User: How does this 63-residue minibinder sit on its target, a serine acetyltransferase from Micrococcaceae?

Target: MYLLFYRLGNSFHRRGIPILPKICTLLGQVVFGAYVPSTCTIGSGTKLAYGGSGVVVHASAVIGNDCLISPGVVIGGRSVAGAIPNIGNRVKLFPGAKVVGKVRVGDDAKIGPNALVVKDVAPGVTMIAPLAVPLESSKATDGG

Starting design: GKEEMKKMLKKQLKGAFEVYEDVKADIREELGGSPEMEKELRMLYMMYMMFKTALEKMIEALN

Predicted complex (target, then binder):
């Protein structure tokens, strides 16, 4: 899905037009459930999958060209003072992936479902989250 | 005052048109000729007209 509300709001923001950038962000949040501030930097060709429901992007985040941002993705800071993610080009962020803090994600990387990334990712690398494990006390036993 | 608010709103109205033209060009470049392009251009126009009409009504209300 084209990032219409972000592109419109960002264009207002870059021209110094007050109020309208925030209205565009609000409309995107109301219509799609995606919080993508007009103030962040997102390169051309980057899209939201399935409308980006649950997406949260930091107001100062940098995201490159031709990325895919899936539902539930968080691109967040750890403090206001410079701990802001920088995502390269052609990065795929799968549902629920989280990139948090002063993190650079290299071009062509893939961040798998529910993976929490808090350290730099080299270009082309695929990051995965740990698989679910059974709770030991709830496992079936062969007591018979 | 009223006159400062009107001046600000008229500046925003001009800016909204310029932004509309810029985003329209970006959509044509990025989505060039696709059915997706036509959908996004229609949505952009609707949003521009909503902003334009609201700003015009606010200016008129200050007369």
């Amino acid at each position: 899905m084209y990032l219409l509300f972000y592109r419109l709001g960002n264009s207002f923001h870059r021209r110094g037009i007050p109020i309208l950038p925030k209205i565009c962000t609000l409309l995107g949040q109301v219509v799609f459930g995606a919080y993508v501030p007009s103030t962040c930097t997102i390169g051309s060709g980057t899209k939201l999958a399935y409308g980006g429901s649950g997406v949260v992007v930091h107001a100062s985040a940098v995201i490159g060209n031709d990325c895919l941002i899936s539902p539930g993705v968080v691109i967040g800071g750890r403090s206001v003072a410079g701990a802001i993610p920088n995502i390269g080009n052609r990065v795929k962020l799968f549902p629920g992936a989280k990139v948090v803090g002063k993190v650079r994600v290299g071009d062509d990387a893939k961040i798998g479902p529910n993976a929490l990334v808090v350290k730099d990712v080299a270009p082309g690398v695929t990051m995965i989250a740990p698989l679910a494990v059974p709770l030991e006390s709830s496992k079936a036993t062969d007591g018979g | 005052g009223k006159e400062e608010m009107k001046k600000m709103l008229k500046k925003q109205l001009k800016g909204a048109f310029e932004v509309y033209e810029d985003v329209k060009a970006d959509i044509r470049e990025e989505l060039g000729g696709s059915p997706e392009m036509e959908k996004e251009l229609r949505m952009l126009y609707m949003m521009y007209m909503m902003f334009k009409t609201a700003l015009e009504k606010m200016i008129e209300a200050l007369n």

Advisor: Two binder helices cover a largely hydrophobic patch near the start of the target sequence. On the first, A16 and V19 meet target F12, E18 and D22 pair with target R15, and I27, E30 and L31 gather around target Y2. On the second, M43, L44, M47 and F51 cover a stretch that includes target L4, F5, L8 and F12. All structures and binding effects here are model predictions, not experimental findings.

User: With that as the parent, what does M47E do?

Advisor: It is predicted to weaken binding sharply. Binder M47 rests against target F5 and L8, and with glutamate the binder cannot be placed reliably. Burying a charge among these nonpolar side chains is probably too costly.

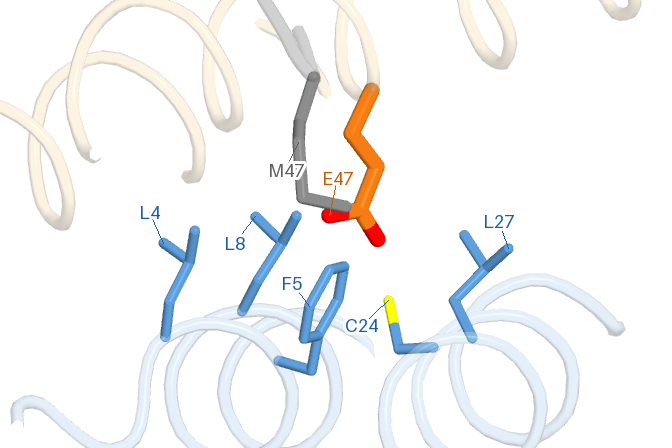
M47E near target L4, F5, L8, C24 and L27, with the old side chain gray, the new one orange and target residues blue. Each close-up shows one of several predicted models, with close polar atoms joined by dashes; the text goes by what most predictions agree on, which may be fewer bonds.

User: What about E36W/F51W?

Advisor: The pair is expected to hurt. Binder W51 keeps the phenylalanine's contacts with target L8, F12 and C24 but loses L20 and I23, while W36 gives up a glancing contact with target Y2. The first helix gains contacts with target Y2 and loses others with P18 and R15. The larger ring may fit poorly at 51, though the two effects cannot be separated.

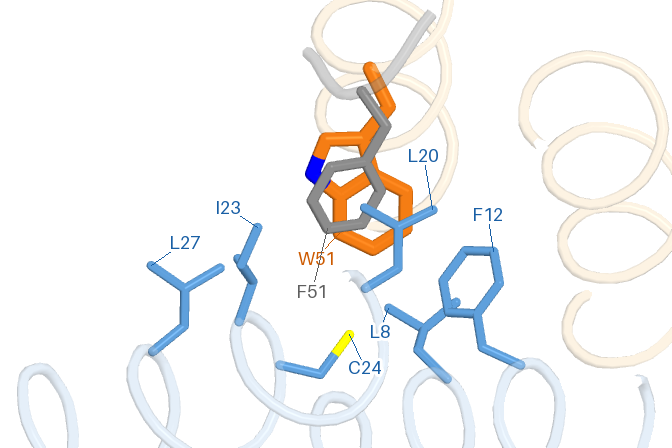
F51W beside target L8, F12, L20, I23 and C24.

User: And I27Q/F51L?

Advisor: Predicted binding is much weaker, and no dependable bound arrangement emerges. Glutamine puts a polar group where binder I27 meets target Y2, and leucine removes the flat ring beside target F12 and L20. Either or both could be responsible.

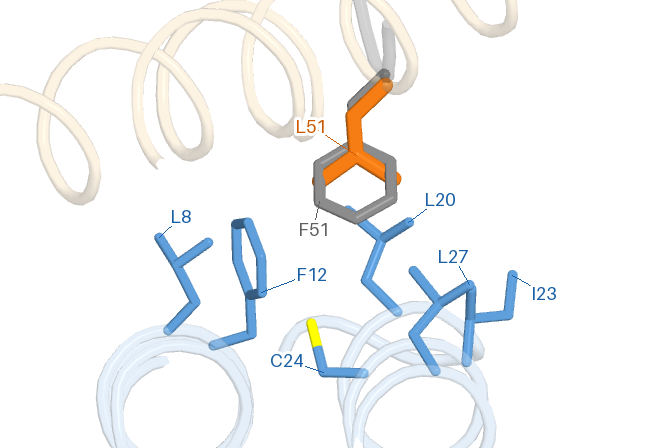
F51L beside target L8, F12, L20, I23 and C24.

User: How does A16V fare?

Advisor: This replacement is predicted to strengthen binding greatly, and the design becomes the parent. Valine touches target F12 just as alanine does, and binder M47 now reaches target L27. The two extra methyl groups plausibly fill space against the F12 ring.

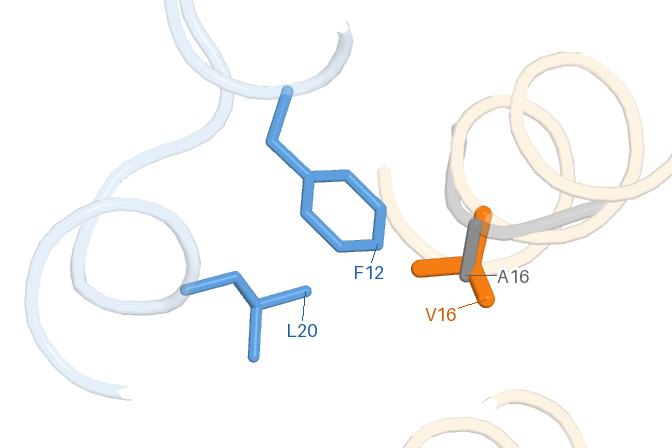
A16V next to target F12 and L20.

User: What happens with I27S?

Advisor: It is expected to hurt badly. Binder I27 lies against target Y2, which serine only grazes, and binder M47 loses target L27. A short polar side chain probably leaves too much of the tyrosine ring uncovered.

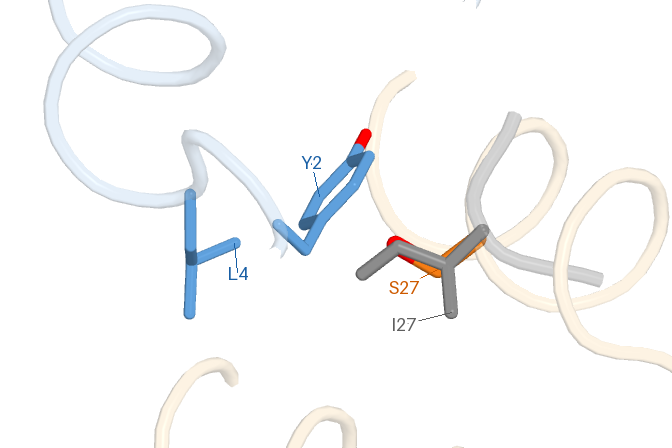
I27S with target Y2 and L4.

User: How about D22A/E36L?

Advisor: Together they are predicted to weaken binding. Binder D22 and E18 both lose their salt bridges to target R15, while position 36 has no lasting contact before or after. The lost charge pairing is the likelier cause, although D22A is not seen alone.

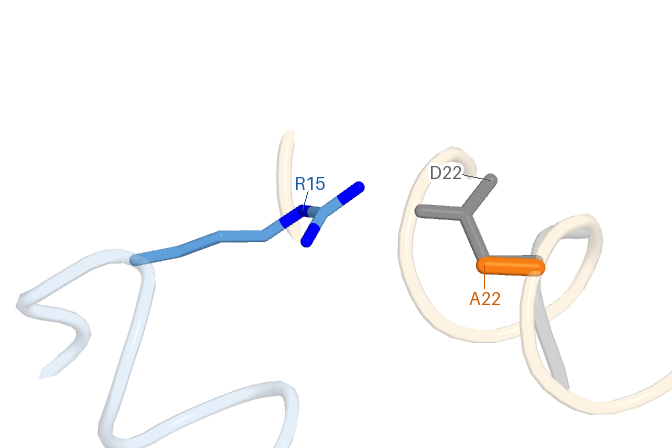
D22A opposite target R15.

User: What does V19P do?

Advisor: A large loss of binding is predicted. Proline retains valine's contacts with target S11, F12 and R15. Elsewhere, binder V23, M43 and F51 gain contacts while E30 stops leaning on target Y2, so contacts alone do not explain the loss. Proline lacks a backbone hydrogen-bond donor and probably strains the first helix.

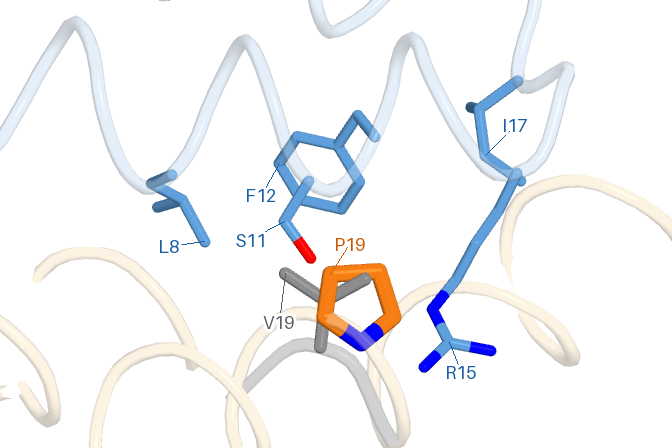
V19P among target L8, S11, F12, R15 and I17.

User: And V19A?

Advisor: Alanine is expected to help, and it joins A16V in the parent. It keeps target S11 and F12 but no longer reaches R15. Binder V23 gains target R7, and binder D26 settles against target Y2 with a hydrogen bond, though binder M47 loses target L27. Being small and, unlike proline, well suited to a helix, alanine may let the helix seat better.

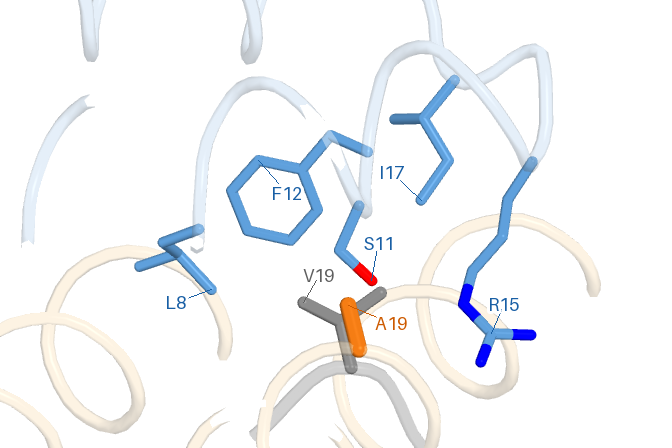
V19A among target L8, S11, F12, R15 and I17.

User: What is the effect of E29R?

Advisor: Predicted binding hardly changes, so the parent stays. Neither side chain at binder position 29 engages the target consistently, which may be why reversing the charge matters so little.

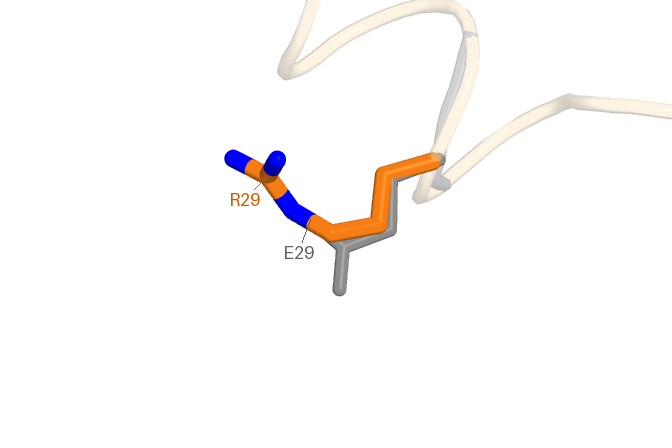
E29R, with no target residue close enough to be drawn.

User: How does D26Y compare with the parent?

Advisor: It is predicted to weaken binding severely. Binder Y26 still touches target Y2 but loses the aspartate's hydrogen bond to it. It also reaches target R7 and S44, and hydrogen-bonds to R7 and the G45 backbone. These added contacts do not account for the result; perhaps the ring crowds a site better suited to a short acid.

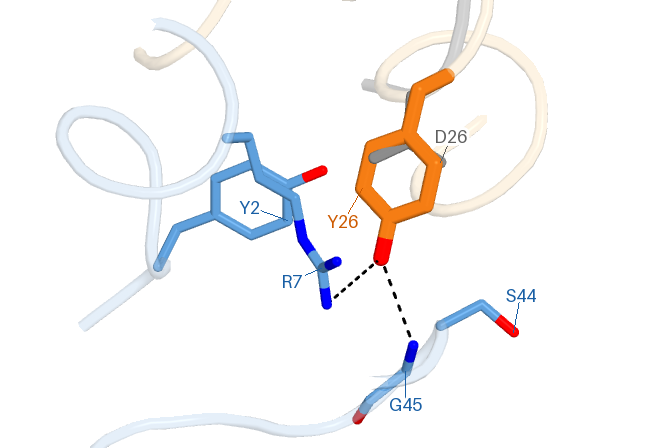
D26Y with target Y2, R7, S44 and G45.

User: What about K39S?

Advisor: It is expected to be neutral and is not carried forward. Binder position 39 makes no persistent contact with the target as either lysine or serine.

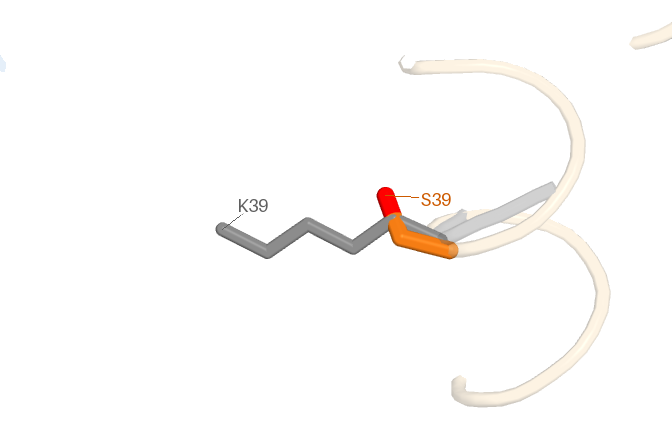
K39S, with no target residue near enough to show.

User: And E30A?

Advisor: No real change in binding is predicted, and the parent keeps E30. Its hydrogen bond to the backbone of target G45 disappears, while alanine lies against target Y2. Either that bond is worth little, as is common where water competes, or the nonpolar contact compensates.

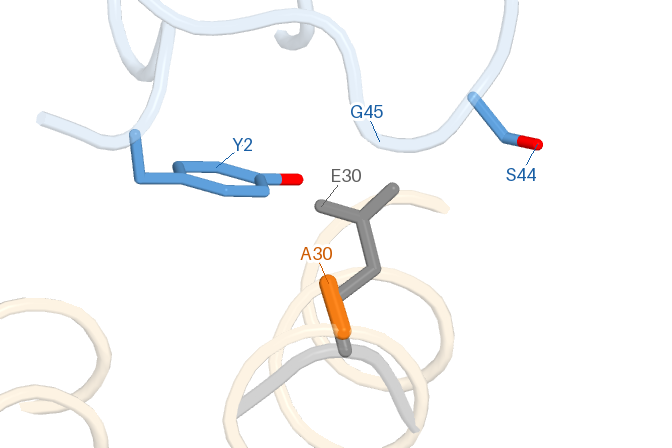
E30A near target Y2, S44 and G45.

User: What happens with L31K?

Advisor: Lysine is expected to hurt a great deal. Binder L31 touches target Y2, whereas K31 finds no stable partner, and binder D26 and I27 lose their hold on that tyrosine too. The leucine appears to support the whole cluster around it.

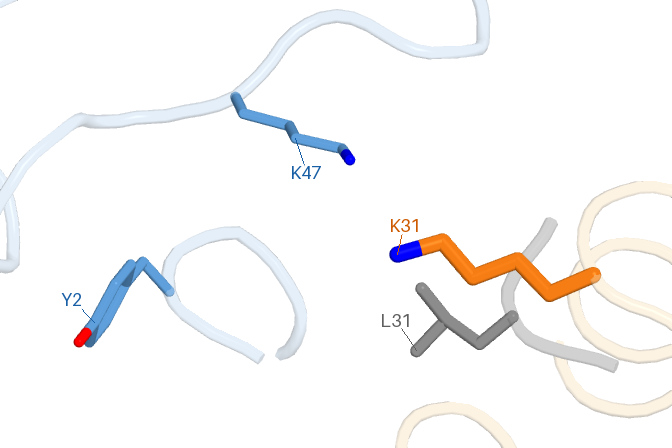
L31K with target Y2 and K47.

User: How does D22E/L55Y fare?

Advisor: This design is predicted to strengthen binding and becomes the parent. Binder E22, one methylene longer than aspartate, keeps the salt bridge to target R15 and adds one to R14 and a hydrogen bond to S11. Binder Y55 brushes target I17, P18 and L20, where leucine has no regular contact. The wider polar network is a plausible reason, but neither replacement can be credited alone.

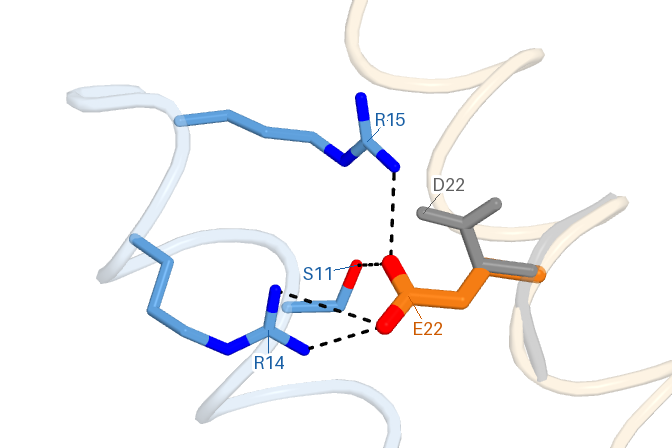
D22E facing target S11, R14 and R15.

User: What does V16M do?

Advisor: It leaves predicted binding about level, so valine stays. Methionine keeps target F12 and extends to L20, which binder Y55 also meets more fully. Valine may already supply the bulk that alanine lacks, leaving little to gain.

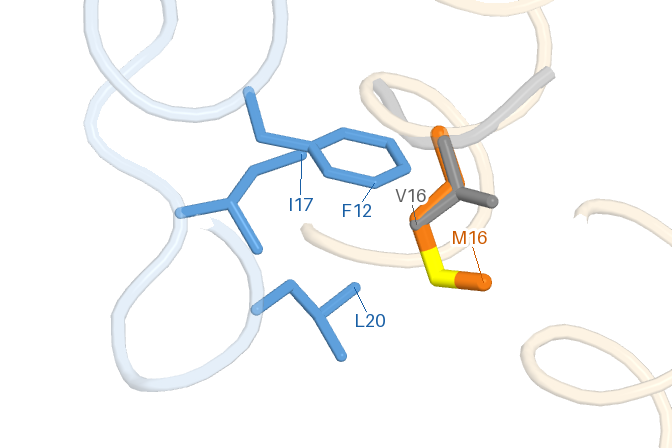
V16M beside target F12, I17 and L20.

User: And E30K/E40D?

Advisor: The pair is expected neither to help nor to hurt, and the parent is unchanged. At binder position 30, lysine trades contacts with target Y2 and the G45 backbone for a hydrogen bond to S44. Binder E40 rests on target Y2, while the shorter D40 only skims Y2 and L4. Both positions seem tolerant, though opposing effects could cancel.

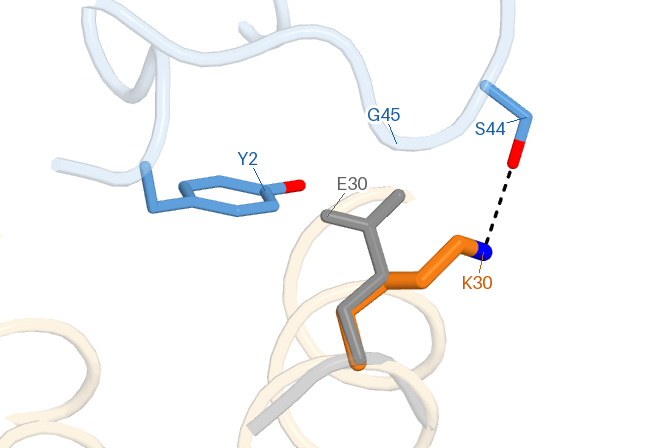
E30K near target Y2, S44 and G45.

User: Which design is best overall?

Advisor: The one carrying A16V/V19A/D22E/L55Y. It is predicted to bind much more strongly than the start, and its interface is modelled with confidence.

Its sequence: GKEEMKKMLKKQLKGVFEAYEEVKADIREELGGSPEMEKELRMLYMMYMMFKTAYEKMIEALN

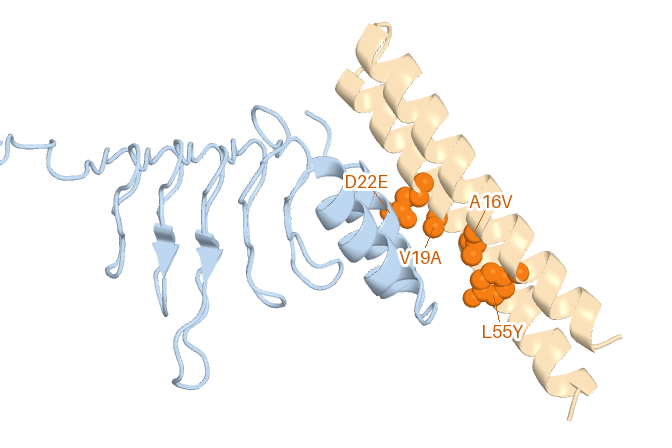
The whole final complex, with the target pale blue, the binder pale orange and the side chains of A16V/V19A/D22E/L55Y as orange spheres.

User: What does this target want from a binder?

Advisor: The predictions favor a closely fitted hydrophobic core. Around target F12, that means valine or methionine at binder position 16 and a small alanine at 19. Target L4, F5 and L8 suit the nonpolar binder M47, with M43 and L44 alongside. Phenylalanine looks preferable at binder position 51, though its alternatives appear only in paired replacements. Target Y2 calls for hydrophobic side chains at binder positions 27 and 31, with a short, hydrogen-bonding aspartate at 26.

At the edge, the predictions favor acids at binder positions 18 and 22 facing target R15. In the best design, binder E22 also reaches target S11 and R14, and comes together with binder Y55. Binder positions 29, 30 and 39 appear to allow variety. The predictions argue against a negative charge at 47, serine at 27, lysine at 31, proline at 19 and a bulky ring at 26, even one that touches more of the target.